The target, a VapB-type antitoxin from Acidianus: MKIKIWKEWYDILLKLSKDKRTTLEELIKEIMKTKDCINLPRVNTSKKKEINLNLNYTEKEVLERIEKFLFCD

The starting binder, an antibody Fv: VH: EVQLVQSGAEVKKPGESLKISCKGSGYSFWKSWDGWVRQMPGKGLEWMGIISPDLSFARYSPSFQGQVTISADKSITTAYLQWSSLKASDTAMYYCARAKRKGSIRFEYWGQGTLVTVSS VL: DIVMTQTPLSSPVTLGQPASISCRSSQSLLNSNGNNLLSWLQQRPGQPPRLLIYKASNRDSGVPDRFSGSGAGTDFTLKISRVEAEDVGVYYCMQLYQVPLTFGGGTKVEIK

A model of the two together, with the target as the first chain:
């Protein structure tokens, strides 16, 4: 599936995947399976980035869960 | 309970390096955000940057990007603010602030401040 | 960056009288959970900042109930119902909605 995600969110997730020595896709798969969050302050957003994921979720479900994971809102 | 204790006042000359510290005590088991705030003499508060030691995540305000380095040592609950080459315009009070808890970040803990004076 | 604008710059008040401080943001501070991510800080002369109010209207522990916060979105107010001598200082609003975190310019409260 294709999703459009804020580049700033993508950069945070990419850094986290590298720190955990995993791929971005595997990180997002784990995020979708859990309810935890890391409580970052929101970042200034400007551009969206398109990424391809092999997941059985909607774009809305993925983006909402990523937002909750990053910011704990 | 939670206290932030900053390193002592510094008197430096332009071009010298400096690293000041902010050590937390009484801190709970929750993750934290450690921030640094500048207050120039007679002026308001300026946010410099923020770090989460657990995530190796740092964000700087644009005017401070490349001017200072914010770092932390989680094992001793200490955050650092560092200059490689001080300028007279770096003369200011520097505060550390820390946010912890579940939920929203609110920066409820503040250090006593570190006065940095840079003059020839 | 979110610009925070405080008024007035100075608020001289008579002891026991109310004070009101305005803070406006260049964009909404309301998050997806319905919380306004706006804090009020007090800085007494010669002291570090102290958290008074978080999420626009919640008093931090140990803050007297004469301090109250209100507002939503882009328009926020700090009120001191009866100013005491110990309330002298500079008050800042601060947005926590996104990095870089930003402060208002400050409002000096003083006794006249």
């Amino acid at each position: 599936m294709k999703i459009k995600i804020w580049k700033e969110w993508y950069d945070i997730l990419l850094k986290l995947s590298k720190d955990k020595r995993t791929t971005l896709e595997e990180l997002i798969k784990e995020i979708m399976k859990t309810k935890d969050c890391i409580n970052l302050p929101r970042v200034n957003t400007s551009k969206k980035k398109e990424i391809n994921l092999n997941l059985n979720y909607t774009e809305k479900e993925v983006l909402e869960r990523i937002e909750k994971f990053l910011f704990c809102d | 309970e939670v206290q932030l204790v900053q390193s002592g006042a510094e008197v430096k000359k332009p071009g010298e390096s400096l690293k000041i510290s902010c050590k937390g005590s009484g801190y709970s088991f929750w993750k934290s955000w450690d921030g640094w705030v500048r207050q120039m003499p007679g002026k308001g508060l300026e946010w410099m940057g923020i770090i989460s030691p657990d995530l190796s995540f740092a964000r700087y305000s644009p005017s401070f990007q490349g001017q200072v380095t914010i770092s932390a040592d989680k094992s001793i609950t200490t955050a650092y603010l560092q200059w490689s080459s001080l300028k007279a315009s770096d003369t200011a009070m520097y505060y550390c602030a820390r946010a912890k808890r579940k939920g929203s970040i609110r920066f409820e803990y503040w250090g006593q401040g570190t006065l940095v004076t840079v003059s020839s | 960056d979110i610009v925070m604008t405080q008024t007035p710059l100075s608020s001289p008040v008579t002891l026991g009288q109310p004070a009101s401080i305005s803070c406006r943001s260049s964009q909404s501070l309301l998050n997806s959970n319905g919380n306004n991510l706006l804090s009020w800080l007090q800085q007494r002369p010669g002291q570090p900042p102290r958290l008074l109010i978080y999420k626009a209207s919640n008093r931090d522990s140990g803050v007297p109930d004469r301090f109250s916060g209100s507002g939503a979105g882009t328009d926020f107010t700090l009120k001191i119902s009866r100013v005491e001598a110990e309330d002298v200082g500079v008050y800042y609003c601060m947005q926590l909605y996104q990095v870089p975190l930003t402060f208002g310019g400050g409002t000096k409260v003083e006794i006249k």

Numbering is sequential along each chain. The site centres on the target loop from Ile38 to Asn44, flanked by helical residues including Ile12, Lys15 and Leu16 and by the C-terminal Phe71, Cys72 and Asp73. The heavy chain covers the Ile12 helix and the first part of the loop. The light chain meets Pro41 to Val43 through CDR-L3, and Asp73 through CDR-L1.

All structures and binding effects here come from computation, not experiment. Each mutant is made from, and compared with, the baseline, meaning the best design so far.

The first mutant changes light-chain Ser32 to Gly, and predicted binding is enhanced. This CDR-L1 serine only grazes target Arg42 and Asp73, and glycine grazes Asp73 alone. Next door, light-chain Asn33 gains a hydrogen bond to the backbone of target Cys72, perhaps because glycine lets the loop adjust. The edit joins the baseline.

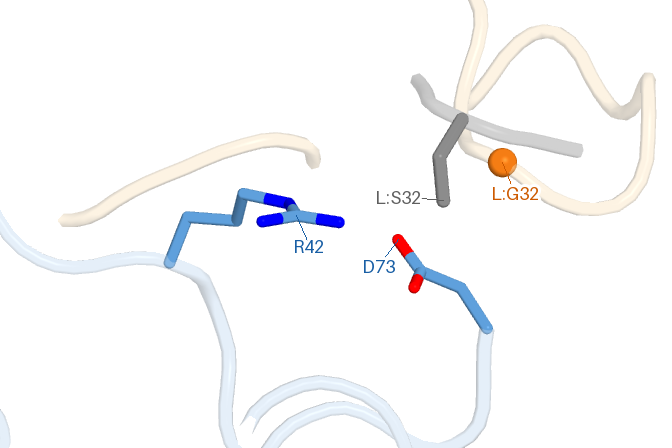
Light-chain Ser32 to Gly, with the old side chain gray, the new residue orange, and target Arg42 and Asp73 blue. The close-ups each come from a single predicted structure, whose polar contacts are dashed; only those that persist from model to model count as bonds in the text.

With heavy-chain Lys102 to Tyr, heavy-chain Ile105 to Ser and light-chain Gln98 to Trp, the binder is predicted to hold the target less firmly. In the baseline, Lys102 brushes target Asn39, Ile105 rests against it, and Gln98 lies against target Arg42 while hydrogen-bonding to Asn44. The mutant cannot be placed reliably, so its contacts are unknown.

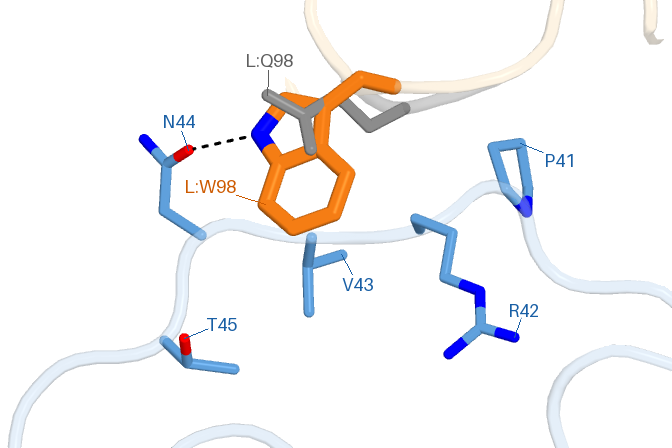
Light-chain Gln98 to Trp, beside target Pro41 through Thr45.

When light-chain Tyr97 to Asp is applied, modelled binding should weaken. Both residues make a backbone hydrogen bond with target Arg42, but only tyrosine packs against it, and light-chain Val99 also loses contact with target Val43. An acid beside an arginine sounds attractive, yet the ring's broad surface appears to be worth more here.

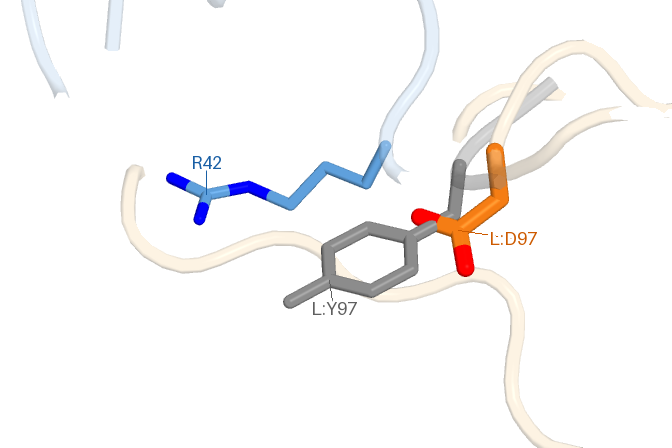
Light-chain Tyr97 to Asp, beside target Arg42.

The modelled complex suggests that heavy-chain Trp33 to Val leaves binding about the same. The CDR-H1 tryptophan hydrogen-bonds to the backbone of target Asn39 and covers Leu40 and Pro41, whereas valine makes no lasting contact. The contacts do not explain why this costs so little. The baseline keeps tryptophan.

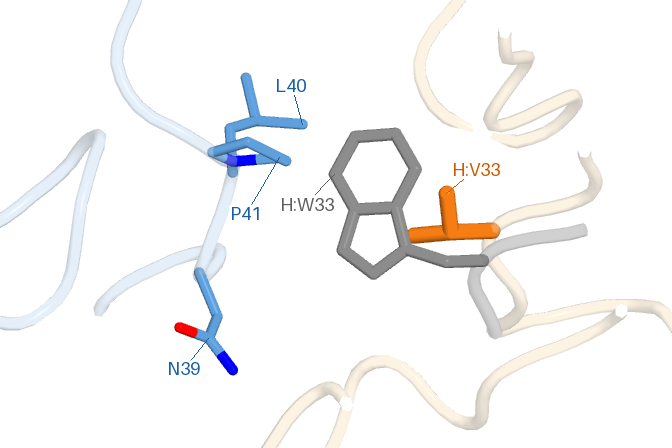
Heavy-chain Trp33 to Val, with target Asn39, Leu40 and Pro41.

Changing heavy-chain Ser56 to Asp and light-chain Asn33 to Tyr leaves a weaker predicted binder. Ser56 skims target Lys15 and Asp19, while Asp56 bonds to Lys15 through its own backbone. Tyr33 stays against target Asp73 but lacks the asparagine's bond to the Cys72 backbone. Heavy-chain Ile50 gains contact with target Pro41, but the gains apparently fall short.

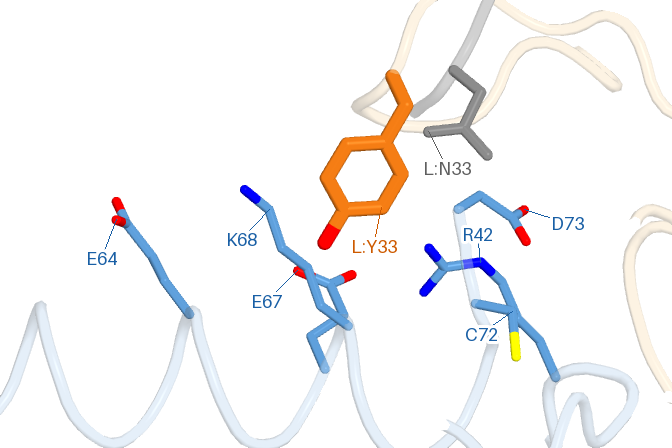
Light-chain Asn33 to Tyr, among target residues including Lys68, Cys72 and Asp73.

For heavy-chain Phe57 to Asn with light-chain Val99 to Tyr, the predicted outcome is a large loss of affinity. Phe57 normally sits against target Ile12 and Leu40, and Val99 against target Pro41 and Val43. No trustworthy pose emerges. Lost hydrophobic packing or crowding by tyrosine could each contribute.

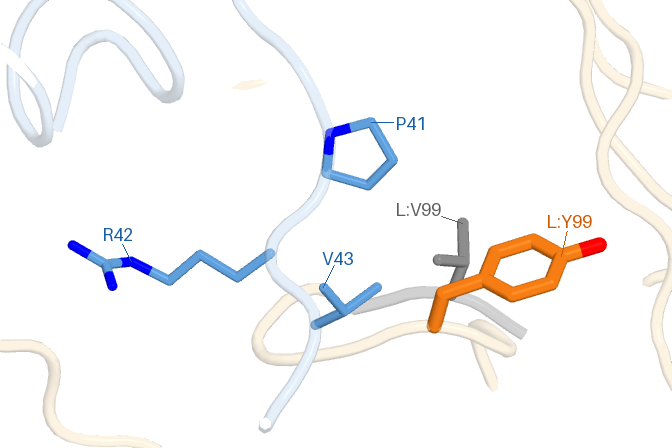
Light-chain Val99 to Tyr, with target Pro41, Arg42 and Val43.

The next mutant carries light-chain Asn33 to Tyr alone, and predicted binding is diminished. The ring lies against target Cys72 and Asp73, and heavy-chain Ile50 again reaches target Pro41, but the hydrogen bond to the Cys72 backbone is gone. This isolated edit suggests that a small amide suits the target's C-terminus better than extra packing does.

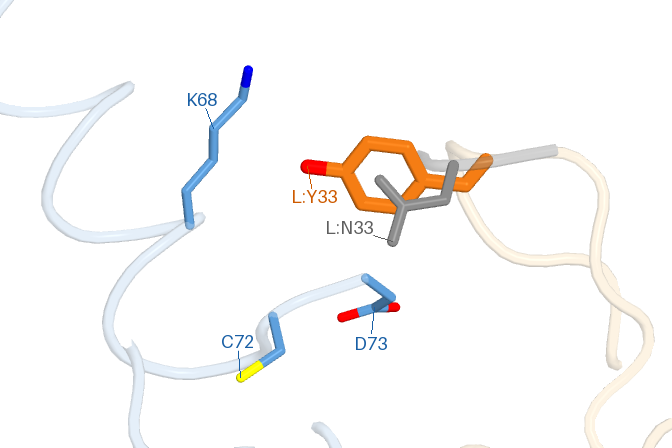
Light-chain Asn33 to Tyr, with target Lys68, Cys72 and Asp73.

With light-chain Asn33 to Phe and light-chain Tyr97 to Ala, the binder is expected to hold the target far less firmly. The new pose is uncertain. However, a phenylalanine side chain cannot hydrogen-bond to target Cys72, and alanine has no ring to lay against target Arg42, so the two losses plausibly add up.

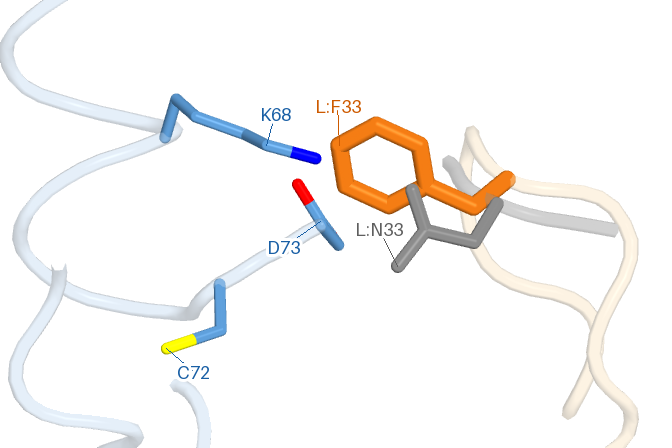
Light-chain Asn33 to Phe, laid onto the earlier design's pose, with target Lys68, Cys72 and Asp73.

When heavy-chain Trp33 to Asn, heavy-chain Ile105 to Leu and light-chain Val99 to Leu are applied, computed binding should weaken. The asparagine keeps the bond to the target Asn39 backbone but gives up packing on Leu40 and Pro41. Position 105 shifts from target Asn39 to Pro41, and Leu99 trades packing on target Val43 for Arg42. Light-chain Tyr97 loses its hold on that arginine, a possible cost that cannot be assigned to one edit.

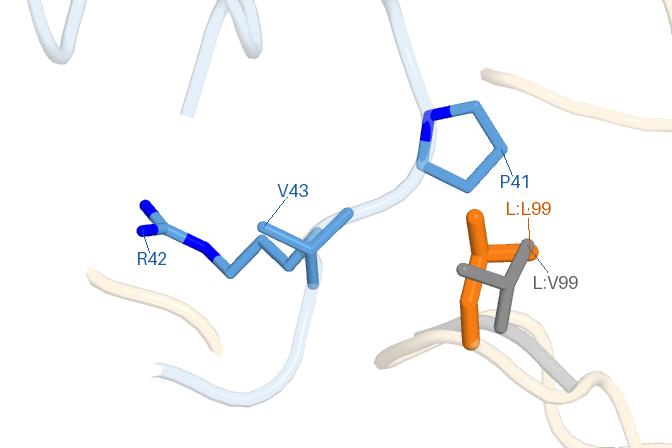
Light-chain Val99 to Leu, with target Pro41, Arg42 and Val43.

Modelling suggests that heavy-chain Arg101 to Ser with heavy-chain Lys102 to Tyr greatly loosens binding. In the baseline's CDR-H3, Arg101 hydrogen-bonds to the backbone of target Ile38 and, through its own backbone, to Asn39, which Lys102 only brushes. Losing the arginine may matter, but the mutant has no dependable pose, and Tyr102 also appeared in an earlier setback.

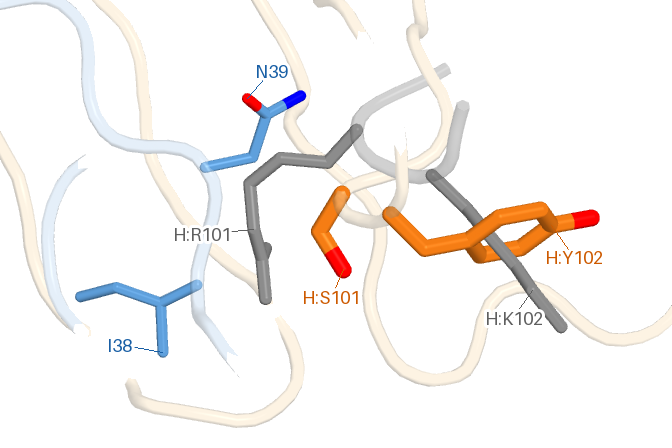
Heavy-chain Arg101 to Ser and Lys102 to Tyr, with target Ile38 and Asn39.

Changing light-chain Gln98 to Val and light-chain Val99 to Gln yields a stronger predicted binder. Val98 gives up the hydrogen bond to target Asn44, stays against Arg42 and takes over the packing on Val43. Gln99 keeps the backbone pairing with target Arg42 and adds a bond to the Pro41 backbone. The swap seems to put the amide where it can reach the target's main chain without sacrificing nonpolar cover.

Contacts shift elsewhere too. Heavy-chain Ile50 and Phe57 gain target Pro41 and Lys15 respectively, heavy-chain Trp33 leaves Pro41 and moves its bond from target Asn39 to Ile38, and heavy-chain Arg101 loses its bond to Asn39. Both edits join the baseline.

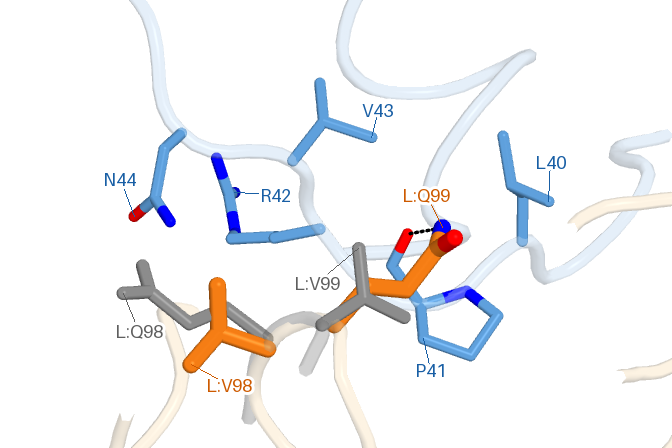
Light-chain Gln98 to Val and Val99 to Gln, along target Leu40 through Asn44.

For heavy-chain Asp54 to Tyr, the predicted outcome is a loss of affinity. Neither residue at this CDR-H2 position touches the target consistently. Heavy-chain Trp33 and light-chain Val98 even gain packing on target Asn39 and Asn44 respectively, so the contacts leave this result unexplained.

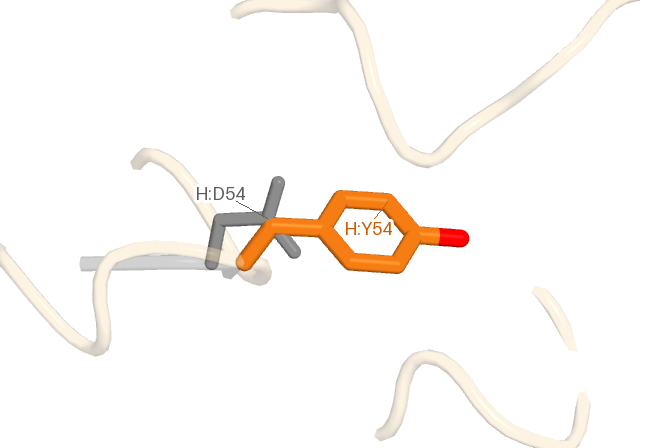
Heavy-chain Asp54 to Tyr, with no target residue near enough to draw.

A mutant combines heavy-chain Ser52 to Asn with heavy-chain Leu55 to Gly, and predicted binding is sharply diminished. Position 52 has no stable contact either way, while glycine removes the leucine's packing on target Ile38. Light-chain Asn33 also loses its bond to target Cys72, and light-chain Tyr97 lets go of target Arg42, suggesting that the whole binder sits differently.

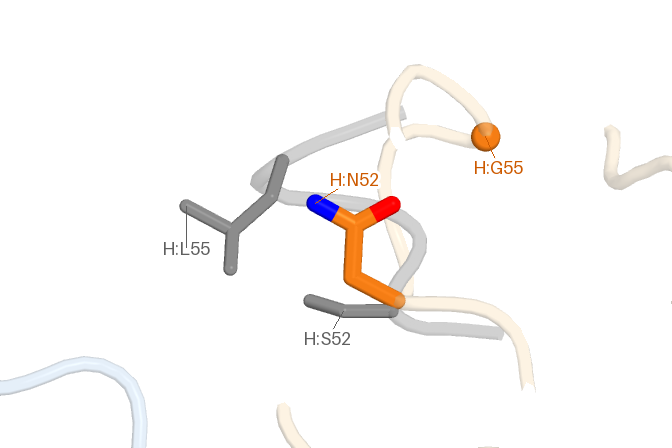
Heavy-chain Ser52 to Asn and Leu55 to Gly, with the old binder laid onto the new pose and no target residue near enough to draw.

With heavy-chain Gly103 to Pro and light-chain Asn31 to Trp, the binder is predicted to grip less firmly. Proline, which has no backbone NH and restricts loop shape, loses the glycine's hydrogen bond to target Asn39. Where Asn31 rested against target Asp73, tryptophan bonds to it and reaches Arg42. Heavy-chain Trp33 gains loop contacts, but light-chain Asn33 and Tyr97 lose their hydrogen bonds. Either edit could be responsible.

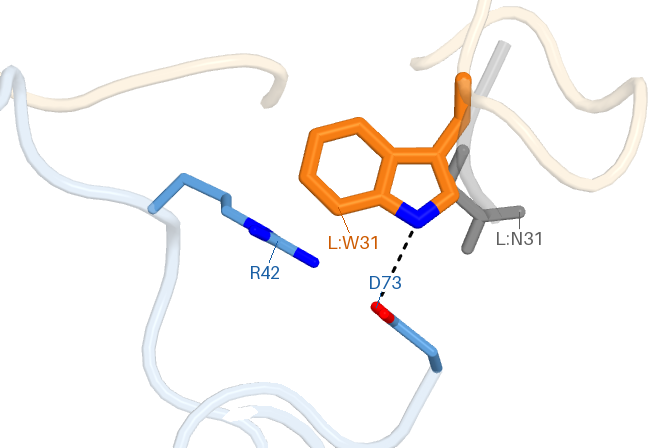
Light-chain Asn31 to Trp, with target Arg42 and Asp73.

When heavy-chain Trp33 to Asn, heavy-chain Leu55 to Gly and light-chain Gly32 to Ser are applied, binding is expected to weaken greatly. These edits remove side chains that cover target Leu40 and Ile38, and undo the earlier change near target Asp73. The complex is too uncertain to read, though lost hydrophobic cover is a reasonable guess.

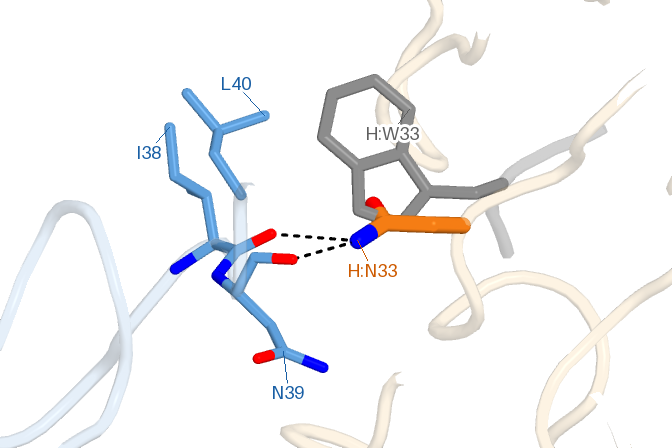
Heavy-chain Trp33 to Asn, with target Ile38, Asn39 and Leu40.

The modelled complex suggests that heavy-chain Ile105 to His, light-chain Asn31 to Tyr and light-chain Val98 to Leu together loosen binding severely. Histidine gives up the isoleucine's contact with target Pro41 and only skims Asn39. Tyr31 adds packing on target Arg42 and a bond to Asp73, while Leu98 keeps the valine's partners. Among other shifts, heavy-chain Phe57 leaves target Leu40 and light-chain Asn33 loses its bond to target Cys72. That bond disappears with both rings tried at light-chain 31, hinting that bulk disturbs CDR-L1.

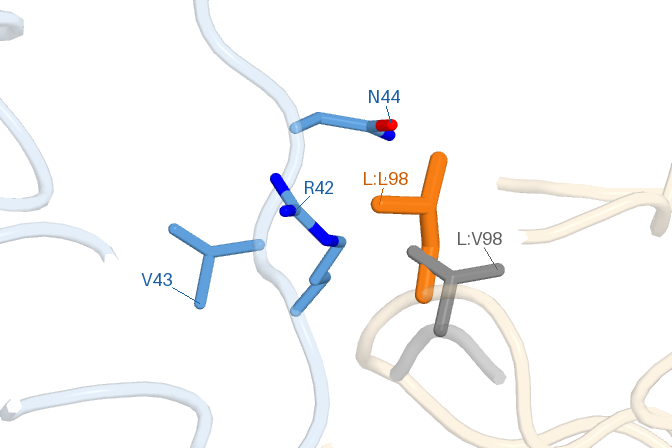
Light-chain Val98 to Leu, with target Arg42, Val43 and Asn44.

The heavy-chain edits Ala99 to Trp, Lys100 to Arg and Ile105 to Arg leave a stronger predicted binder. Ala99 and Lys100 make no lasting contact, whereas Trp99 meets target Pro41 and Arg100 grazes target Asn39. Arg105 keeps the packing on target Pro41 and adds hydrogen bonds to Asn39 and the backbones of Leu40 and Phe71. Its long stem and hydrogen-donating tip seem well suited to this spot, although no edit is isolated. Heavy-chain Trp33 and Arg101 also regain bonds to target Asn39. All three edits join the baseline.

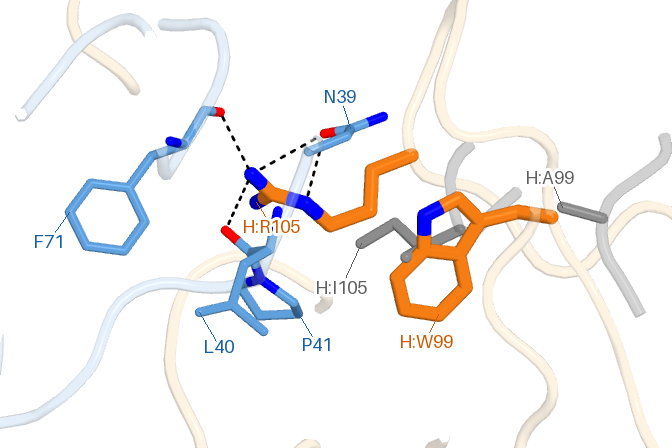
Heavy-chain Ile105 to Arg and Ala99 to Trp, with target Asn39, Leu40, Pro41 and Phe71.

For heavy-chain Trp99 to Thr, the predicted outcome is essentially unchanged affinity. Threonine loses the contact with target Pro41, and heavy-chain Arg105 exchanges its bond to the target Phe71 backbone for one to the Asn39 backbone. The ring therefore seems dispensable to the preceding gain. The baseline keeps tryptophan.

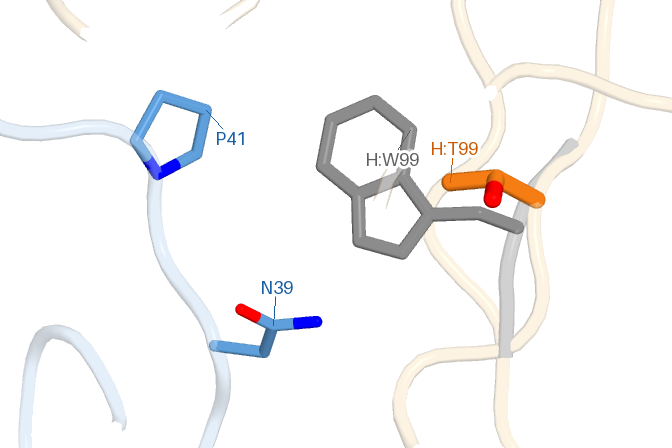
Heavy-chain Trp99 to Thr, with target Asn39 and Pro41.

The best design carries light-chain Gly32, Val98 and Gln99 with heavy-chain Trp99, Arg100 and Arg105. It is predicted to bind far better than the start, and its interface is modelled with confidence.

Its sequence: VH: EVQLVQSGAEVKKPGESLKISCKGSGYSFWKSWDGWVRQMPGKGLEWMGIISPDLSFARYSPSFQGQVTISADKSITTAYLQWSSLKASDTAMYYCARWRRKGSRRFEYWGQGTLVTVSS VL: DIVMTQTPLSSPVTLGQPASISCRSSQSLLNGNGNNLLSWLQQRPGQPPRLLIYKASNRDSGVPDRFSGSGAGTDFTLKISRVEAEDVGVYYCMQLYVQPLTFGGGTKVEIK

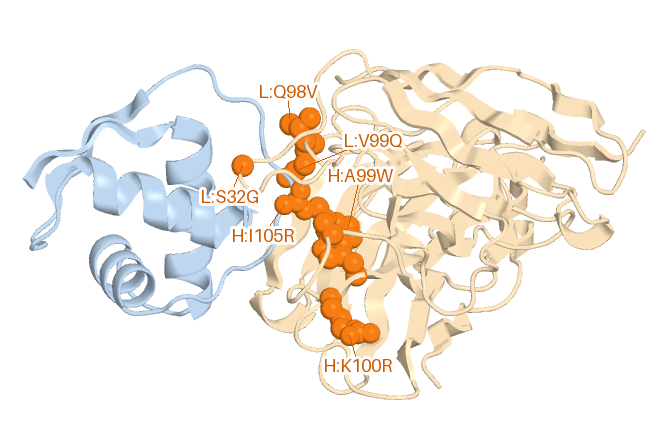
The whole final complex, with the target pale blue, the binder pale orange and side chains that differ from the start as orange spheres.

The predictions favor a binder that hydrogen-bonds to the backbone of the target's Ile38 to Arg42 stretch while covering the nonpolar side chains around it. On the heavy chain, that means arginines at 101 and 105, glycine at 103, and hydrophobic Leu55 and Phe57 against target Ile38, Leu40 and the neighbouring helix. On the light chain, it means valine at 98 paired with glutamine at 99. These preferences all rest on combined edits. Single edits support light-chain glycine at 32, asparagine at 33 for the target Cys72 backbone, and tyrosine at 97 against target Arg42.

The predictions disfavor aromatic rings at light-chain 33 and possibly 31, aspartate at light-chain 97, tyrosine at heavy-chain 54, and combinations that strip the hydrophobic side chains from CDR-H2. The heavy-chain tryptophans at 33 and 99 each tolerate a smaller replacement, so a prominent contact is not always a necessary one.